# Fitting a helical minibinder to 6-carboxy-5,6,7,8-tetrahydropterin synthase

How can a few helices grip a surface made largely of loops and strands, where greasy side chains lie among charges and exposed backbone? Covering the greasy parts is generally favorable, but polar groups taken away from water need new partners. That was the problem posed by this site on 6-carboxy-5,6,7,8-tetrahydropterin synthase from Acidobacteriota.

The target sequence, possibly one domain of the protein: MPYRVTVTARFEAAHNLIDYAGGPEPLHGHSYRVEAVLENEKLQQYDLAVDFLTAKNTLETIANELDYRYINDHPDFAGRNTSAENIARWFAERLDSSGALGWTRVAEVTVREGPENRATYVSPRKS

The starting minibinder, 84 residues long: GFAEELEELREIFALAGEGNPEAYEEIYRRLEELLPEVERAIEDMEAGNEDGDIDKPDRELRDFEKLKRLLERLLEIVEERMAQ

Predicted complex (target, then binder):
Amino acid sequence: MPYRVTVTARFEAAHNLIDYAGGPEPLHGHSYRVEAVLENEKLQQYDLAVDFLTAKNTLETIANELDYRYINDHPDFAGRNTSAENIARWFAERLDSSGALGWTRVAEVTVREGPENRATYVSPRKS
Amino acid sequence: GFAEELEELREIFALAGEGNPEAYEEIYRRLEELLPEVERAIEDMEAGNEDGDIDKPDRELRDFEKLKRLLERLLEIVEERMAQ
């Protein structure tokens, strides 16, 4: 798809991995940064692939579910670790199912836990 | 201000990174010291009186209320871990 648009959001949250190297990880928190890459084959109204404001507001609404929360308490993470990989996948799935982005596809989501570490979920192509 | 309380929380989280059971006692102590500071800030903003910038408090008040909620939950989690 020839057009890509990137929007970002931030949230502050606590978490720990519950199945990690001999037991639960200690509690810790991050200033998370989320980057969503959206793609479209065509430009839409006003020659935009997607409206930045709509995309950013949608991403921020999803991030607000985790903002100042213990992520492990969120029901969508029941039975899975709150790794950056799983959080990135969660954002991608929530963006895709939101209905707010119209025909725009979520290509990938990257979650940063700090300056050094990030994980990216690349959305599978439908066949 | 809010930036100072958020920085204190980040320092508390850095202590947790060691995986040391003794770290939870220090984390608990610092959370227990931080929570009253956040509560005081909320009370001052809700009074809406001589506390300065009343015209922007809706967003800042919400941020402090979110932080209070998180601190209360973190205290519960830490207490459970210390009891094990």
């Amino acid at each position: 798809m020839p057009y890509r648009v990137t929007v970002t959001a931030r949230f502050e949250a606590a978490h720990n991995l519950i199945d990690y190297a001999g037991g639960p990880e200690p509690l810790h928190g991050h200033s998370y940064r989320v980057e969503a890459v959206l793609e479209n084959e065509k430009l839409q109204q006003y020659d935009l692939a997607v409206d930045f404001l709509t995309a950013k507001n949608t991403l921020e609404t999803i991030a607000n579910e985790l903002d100042y929360r213990y992520i492990n308490d969120h029901p969508d993470f029941a039975g899975r670790n709150t790794s950056a990989e799983n959080i990135a996948r969660w954002f991608a799935e929530r963006l895709d199912s939101s209905g707010a982005l119209g025909w725009t596809r979520v290509a990938e989501v990257t979650v940063r836990e700090g300056p050094e570490n990030r994980a990216t979920y690349v959305s599978p192509r439908k066949s | 201000g809010f930036a100072e309380e958020l920085e204190e929380l980040r320092e508390i989280f850095a202590l947790a990174g060691e995986g040391n059971p003794e770290a939870y006692e220090e984390i608990y102590r610092r959370l227990e010291e931080l929570l009253p500071e956040v509560e005081r800030a909320i009370e001052d903003m809700e009074a809406g009186n001589e506390d300065g910038d009343i015209d922007k408090p809706d967003r800042e008040l919400r941020d402090f209320e979110k932080l209070k909620r998180l601190l209360e939950r973190l205290l519960e989690i830490v207490e459970e871990r210390m009891a094990q």

All structures and binding outcomes here were computed predictions, and none was measured in an experiment.

In the starting model, the binder's first helix laid Phe2 and Leu6 against target Tyr68, and Phe13 against target Ala14, His28 and Gly29. Its third helix brought Lys66, Leu67 and Leu70 to that same tyrosine. Each variant was compared with the reference, meaning the best design up to that point.

## Lys66Val

Lys66Val, in the third helix, ranked worse than the starting design. The lysine had formed a salt bridge with target Asp67 while resting against target Tyr68. Valine has neither that charge nor that reach, which may explain the result, although the variant could not be placed reliably on the target.

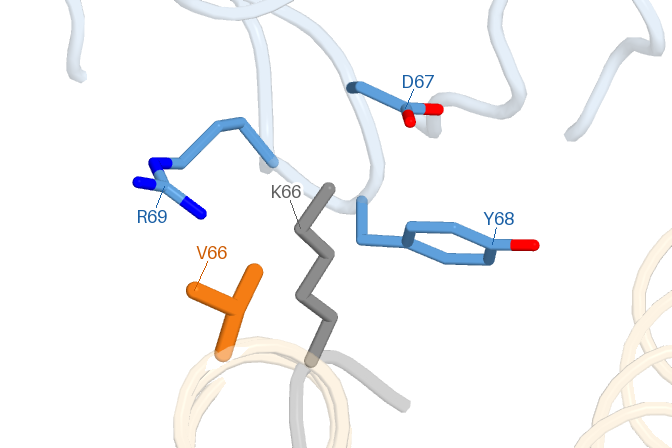
Lys66Val is shown with the old side chain in gray, the new one in orange, and target Asp67, Tyr68 and Arg69 in blue. Dashes in these pictures mark polar contacts in a single prediction; a bond that most other predictions lack is treated as absent in the text.

## Leu70Arg

Leu70Arg made a far poorer predicted binder. From the third helix, the leucine had lain against target Tyr68 and Arg69. The new binding arrangement was uncertain, but a long, positive side chain plausibly suited neither the space nor the neighboring target arginine.

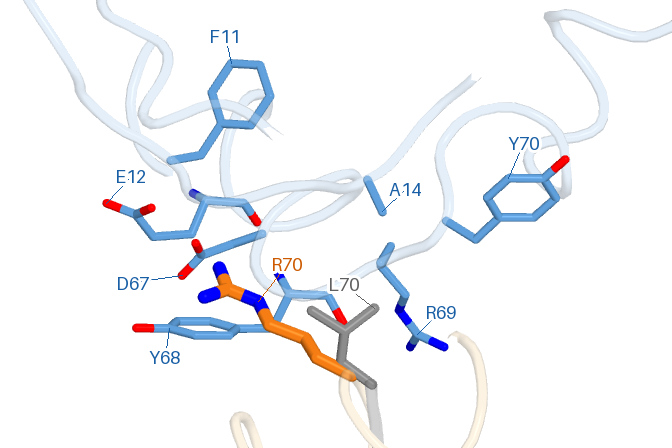
The Leu70Arg variant is laid onto the earlier design's pose, near target Glu12, Tyr68, Arg69 and Tyr70.

## Asp51Ala

Asp51Ala was far superior by the score and became the reference. Neither residue at this second-helix position kept in contact with the target, though elsewhere binder Arg73 gained packing against target Tyr70. Alanine generally favors helices more than aspartate does, so it may have steadied the fold. The contacts alone did not explain so large a gain.

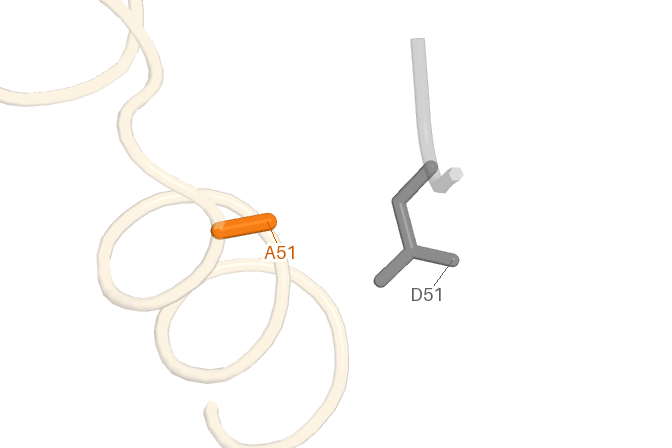
Asp51Ala is shown with the old binder laid onto the new pose and no target residue near enough to draw.

## Ala16Met + Arg73Lys

Ala16Met + Arg73Lys ranked far better, and both mutations were carried forward. In the first helix, alanine had only grazed target Pro26 and Leu27, whereas methionine settled against target Leu27 and His28. In the third helix, lysine preserved arginine's packing with target Tyr70 and its salt bridge to target Asp73.

Meanwhile, binder Leu9 reached target Tyr68, binder Tyr24 regained a hydrogen bond to the target's Leu27 backbone, and binder Phe13 exchanged target Ala14 and His28 for His30. Fuller coverage by methionine was a plausible explanation, but this comparison could not separate the mutations.

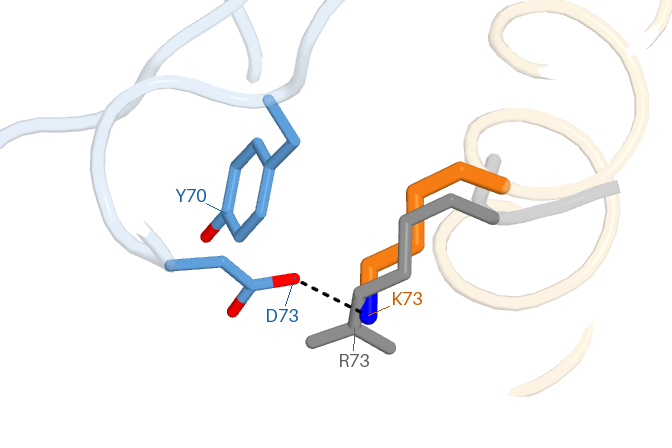
Arg73Lys is shown beside target Tyr70 and Asp73.

## Lys73Pro

Lys73Pro was predicted to diminish binding. Proline gave up the contacts with target Tyr70 and Asp73, and new packing elsewhere, of binder Arg69 on target Tyr68 and binder Leu74 on target Ala14, did not compensate. The lost salt bridge probably mattered, and proline may also have strained the helix.

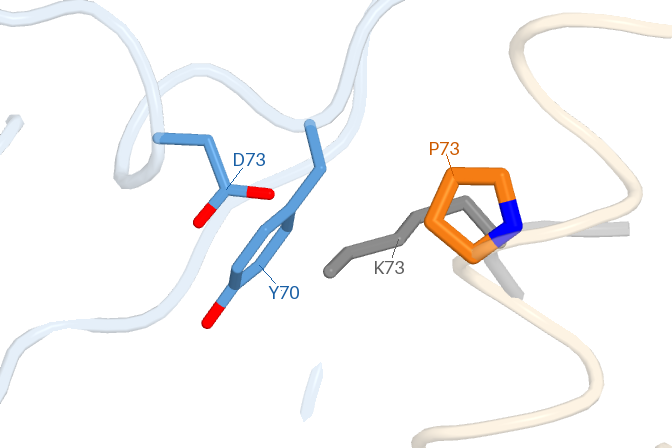
Lys73Pro is shown with target Tyr70 and Asp73.

## Lys73Met

Lys73Met ranked far worse. Methionine resembles lysine in length but cannot form a salt bridge with target Asp73, again suggesting a role for charge. With no dependable model of this complex, it remained unclear why the penalty exceeded proline's.

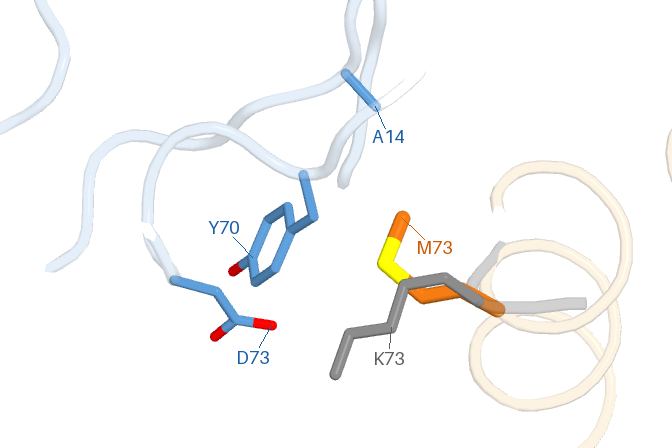
Lys73Met appears near target Ala14, Tyr70 and Asp73.

## Leu67Trp

By the score, Leu67Trp was far inferior to the reference. This third-helix leucine had sat against target Tyr68. Tryptophan's broad rings may not have fitted the same space, though the variant's placement was too uncertain to show that.

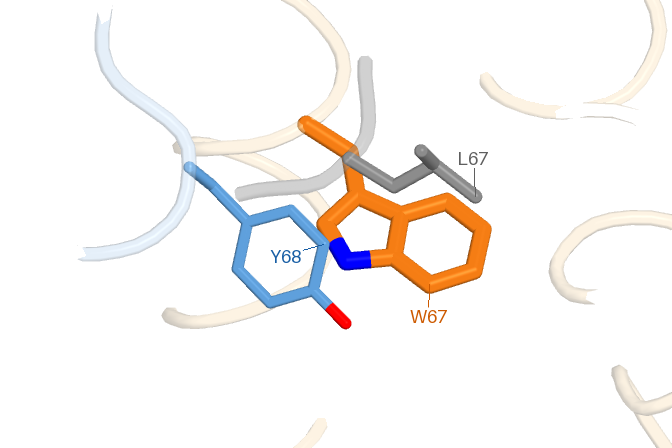
Leu67Trp is shown next to target Tyr68.

## Leu70Met

Leu70Met gave a poorer predicted binder. Methionine still met target Tyr68 and Arg69 and even added target Ala13, but binder Leu74 lost its hold on target Leu27. The longer, more flexible chain may have won its extra contact at the expense of neighboring packing.

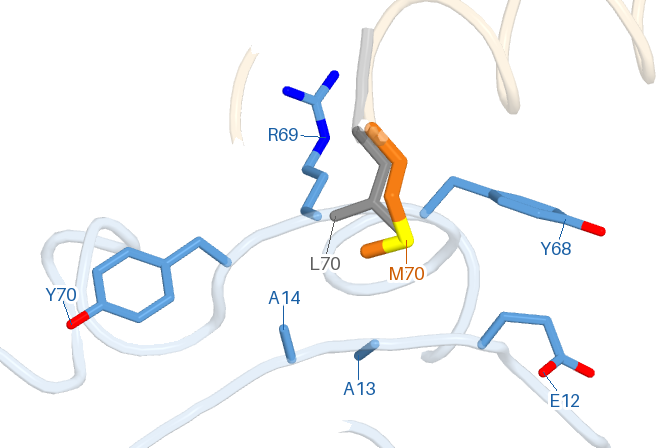
Leu70Met is shown among target residues including Ala13, Tyr68 and Arg69.

## Asp58Glu

Asp58Glu was predicted to be harmless, ranking about level with the reference, and was not kept. Neither side chain in this binder loop engaged the target steadily, so a little extra length with the same charge presumably had little to alter.

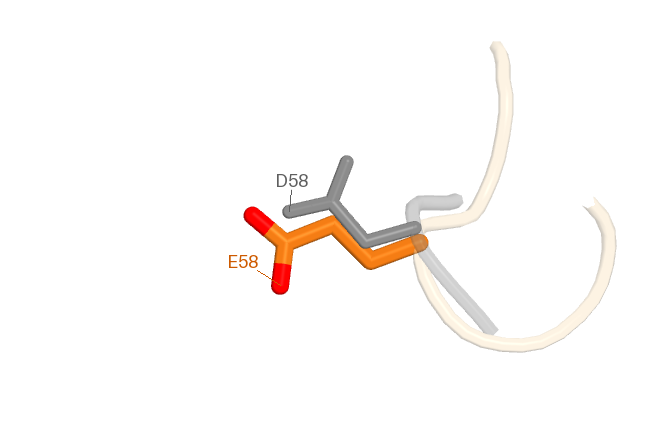
Asp58Glu is shown with no target residue close enough to draw.

## Phe2Met

Phe2Met, near the start of the first helix, ranked worse. Both side chains touched target Tyr68, but a flat aromatic ring may have matched the tyrosine better than a flexible chain. Binder Arg69 also lost its hydrogen bond to the target's Asp67 backbone and its packing against the target's own Arg69.

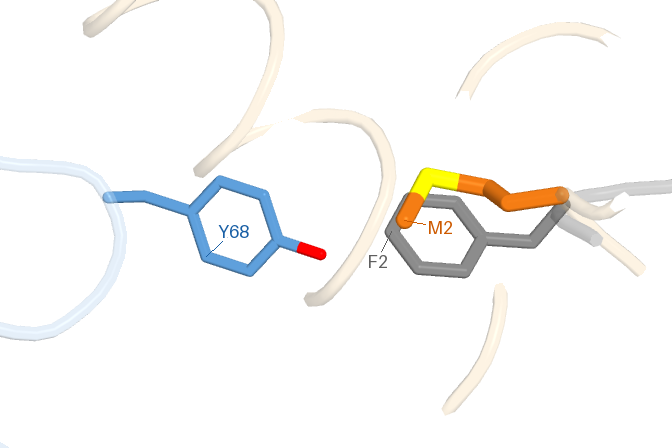
Phe2Met appears beside target Tyr68.

## Lys66Leu

Lys66Leu was predicted to be harmful. Leucine kept the contact with target Tyr68 but surrendered the lysine's hydrogen bond to target Asn64 and salt bridge to target Asp67. Together with the valine result, this suggested that hydrocarbon alone was insufficient here and that the charged tip contributed.

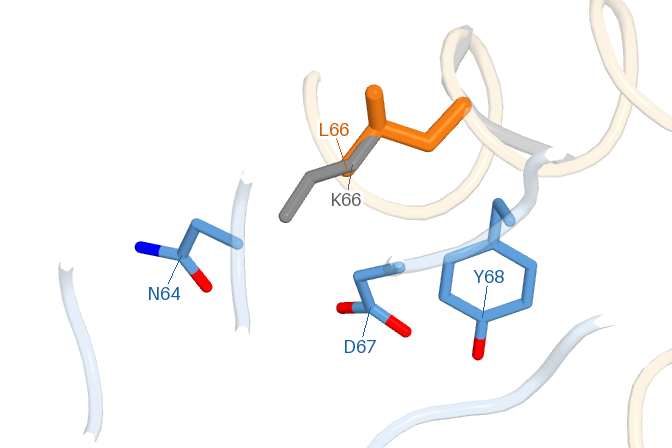
Lys66Leu is shown with target Asn64, Asp67 and Tyr68.

## Phe2Met + Arg81Met

Phe2Met + Arg81Met was inferior by the score. Binder Met2 now only brushed target Tyr68. Near the end of the third helix, Met81 traded arginine's hydrogen bond to the target's Glu25 backbone for packing against target Pro26 and Leu27. Since Phe2Met had already ranked worse alone, the effect of Arg81Met was unclear, beyond its failure to rescue the design.

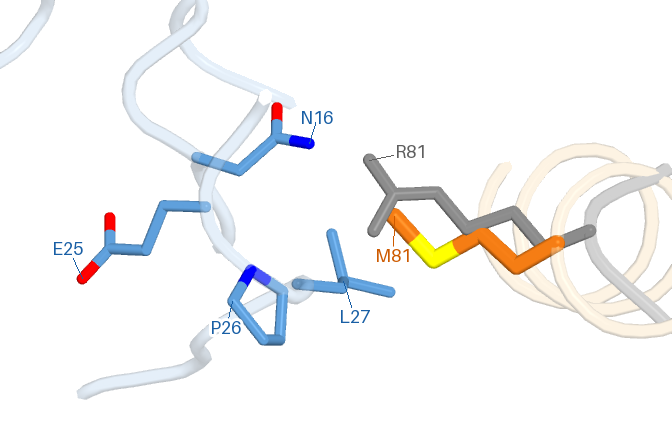
Arg81Met is shown near target Asn16, Glu25, Pro26 and Leu27.

## Phe13Trp + Met16Ala

Phe13Trp + Met16Ala was predicted to diminish binding greatly. Tryptophan stayed against target Gly29 but swapped target His30 for Ala13. Alanine gave up methionine's packing on target Leu27 and His28, merely skimming Pro26 and Leu27, and binder Leu9 parted from target Tyr68. Added bulk at one position, a gap at the other, or both could have spoiled the first helix's fit.

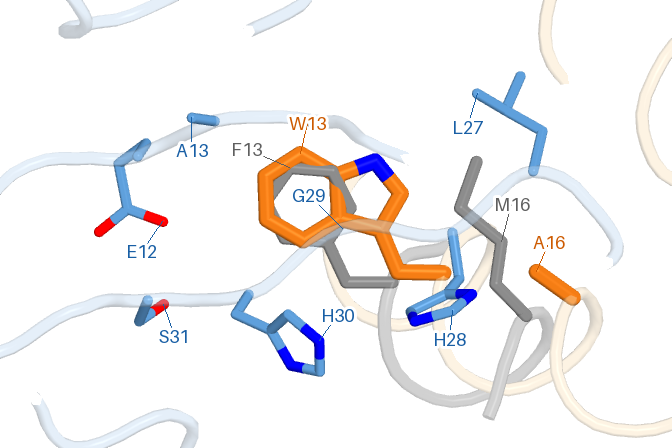
Phe13Trp + Met16Ala is shown with target Ala13 and the stretch from Leu27 to Ser31.

## Leu6Ile

Leu6Ile ranked worse. In the first helix, leucine had spanned target Glu12 and Tyr68, while isoleucine met only the tyrosine. These side chains contain the same atoms, but isoleucine branches nearer the backbone, so shape was the likely difference.

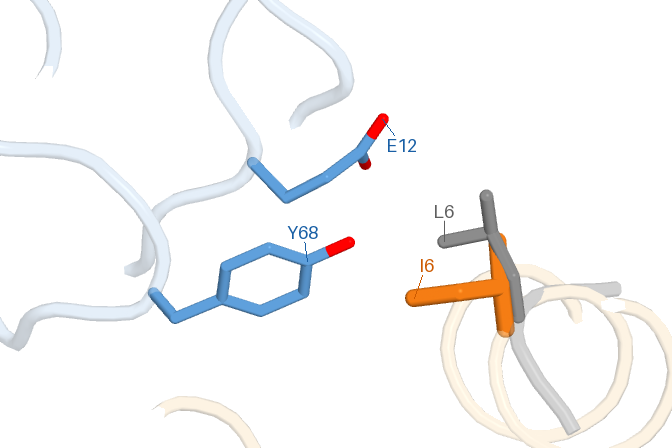
Leu6Ile appears with target Glu12 and Tyr68.

## Leu67Ile

Leu67Ile produced a much poorer predicted binder. Its own contact with target Tyr68 survived, but binder Phe2 left that tyrosine, binder Arg10 lost its hydrogen bond to target Ser31, and binder Lys66 lost its salt bridge to target Asp67. Binder Phe13 gained packing on target Glu12, Ala13 and Ala14. A small change in branching seemed to have spread across the interface, and, like tryptophan, it pointed to a need for leucine's shape.

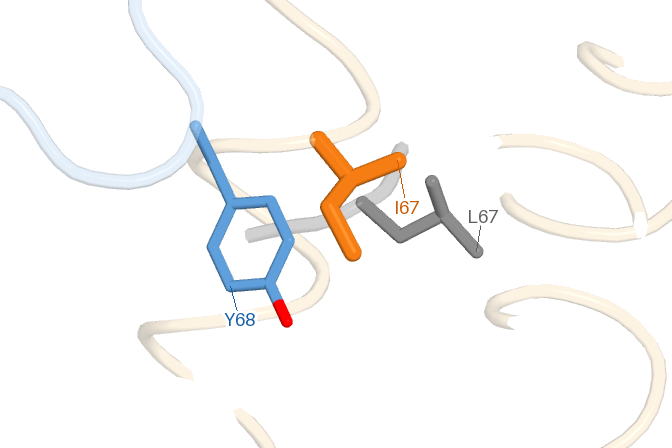
Leu67Ile is shown beside target Tyr68.

## Tyr24Phe

Tyr24Phe left the ranking essentially unchanged, and the reference stayed. Removing this second-helix hydroxyl removed a hydrogen bond to the target's Leu27 backbone, leaving no lasting contact there. Binder Arg81 also lost its bond to the target's Glu25 backbone. Such bonds may bring little net benefit when water can substitute.

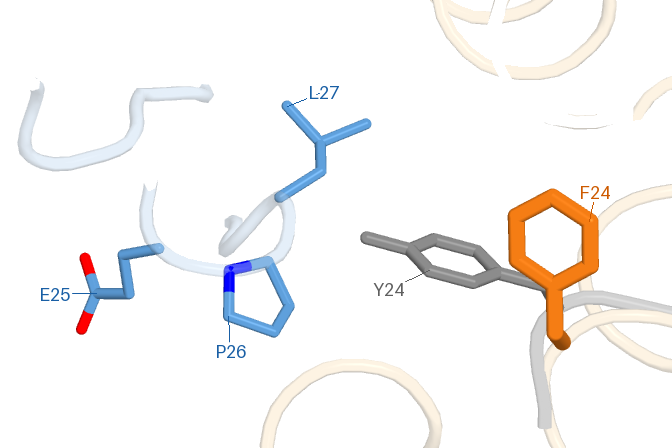
Tyr24Phe is shown near target Glu25, Pro26 and Leu27.

## Leu70Val + Leu74Trp

Leu70Val + Leu74Trp, both in the third helix, ranked far worse. Valine scarcely reached target Tyr68 and Arg69. Where Leu74 had touched target Leu27, tryptophan also met target Ala14, Arg69 and Tyr70 and hydrogen-bonded to the Tyr68 backbone.

The binder shifted, however. Its Phe13 gained packing, but its Phe2, Leu6 and Arg10 lost contact with target Tyr68, Glu12 and Ser31, respectively. Rich local contacts apparently did not repay the wider disruption, and neither mutation could be blamed alone.

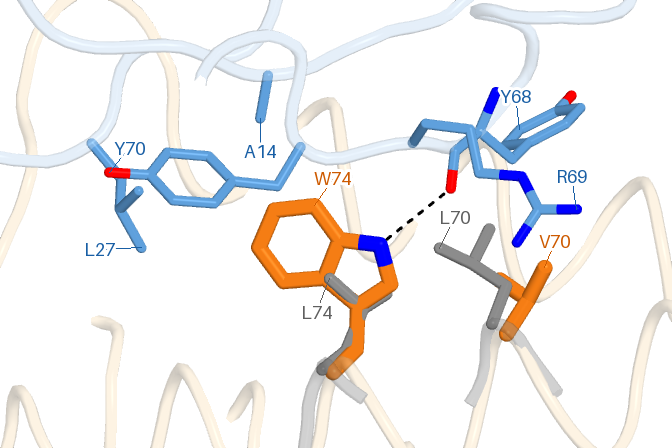
Leu70Val + Leu74Trp is shown with the old binder laid onto the new pose, near target Ala14, Leu27, Tyr68, Arg69 and Tyr70.

## Gly17Asn

Gly17Asn was predicted to boost binding and joined the reference. Glycine had made no sustained contact from this first-helix position. Asparagine leaned on target His28 and hydrogen-bonded to the target's Gly29 backbone, while binder Arg81 gained a hydrogen bond to target Asn16. A short amide probably suited the spot because it could supply both packing and a partner for exposed backbone.

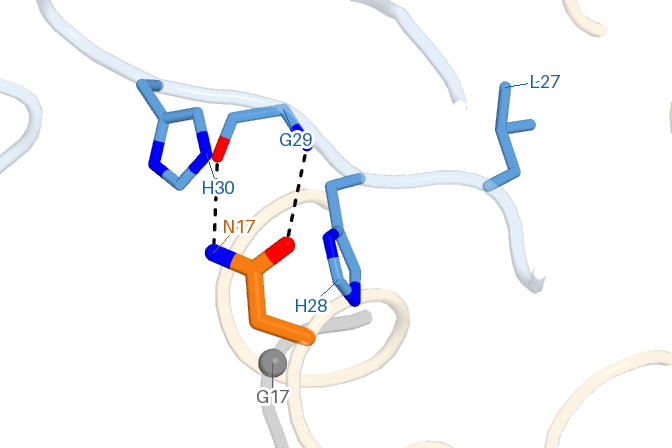
Gly17Asn is shown with target Leu27, His28, Gly29 and His30.

## Lys73Arg

Lys73Arg ranked about the same, so lysine was retained. Both residues lay against target Tyr70 and paired with target Asp73. Their equivalence here suggested, in hindsight, that Ala16Met had supplied most of the gain from Ala16Met + Arg73Lys.

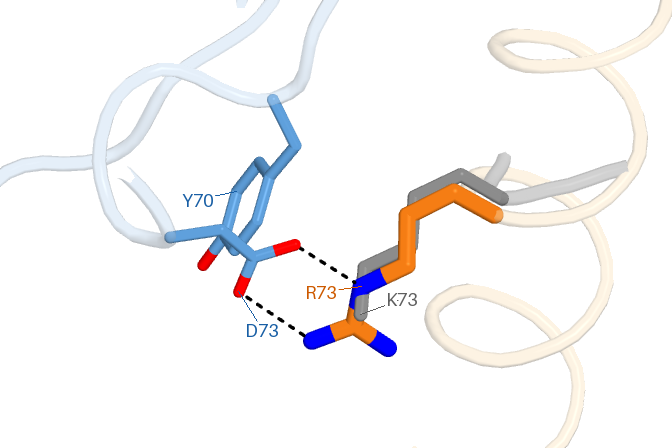
Lys73Arg appears beside target Tyr70 and Asp73.

## Ala16Met + Gly17Asn + Asp51Ala + Arg73Lys

The best design overall carried Ala16Met + Gly17Asn + Asp51Ala + Arg73Lys. It ranked far better than the start, and its interface was predicted with confidence.

Its sequence: GFAEELEELREIFALMNEGNPEAYEEIYRRLEELLPEVERAIEDMEAGNEAGDIDKPDRELRDFEKLKRLLEKLLEIVEERMAQ

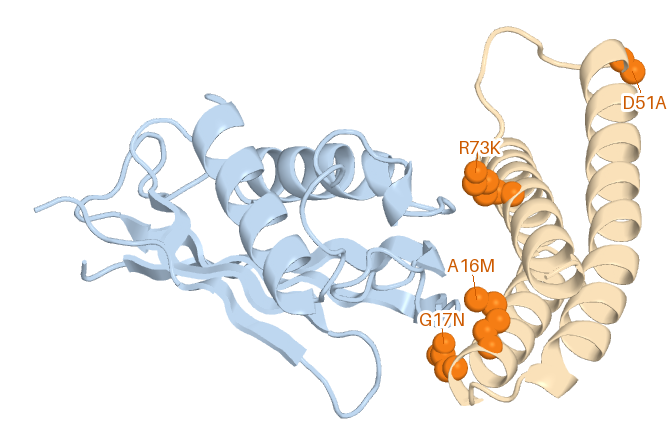
The whole final complex is shown with the target in pale blue, the binder in pale orange, and side chains that differ from the start as orange spheres.

So what did this target want? The predictions favored a closely fitted hydrophobic cluster around target Tyr68, built from binder Phe2, Leu6, Leu9, Leu67 and Leu70. Beside it, they favored long, positive side chains that could lie on a tyrosine while reaching an aspartate: binder Lys66 for target Asp67, and lysine or arginine at binder position 73 for target Asp73.

Along target Leu27 to His30, the preferred binder combined Phe13, a long nonpolar Met16 and a backbone-bonding Asn17. Away from the interface, alanine was favored at binder position 51. Binder positions 24 and 58 tolerated conservative changes.

The predictions argued against removing the charges at binder positions 66 and 73, giving up the ring at position 2, or reshaping the leucines at 6, 67 and 70. Around target Tyr68, even a similarly greasy replacement ranked worse, so the side chains favored there needed a matching shape as well as matching chemistry.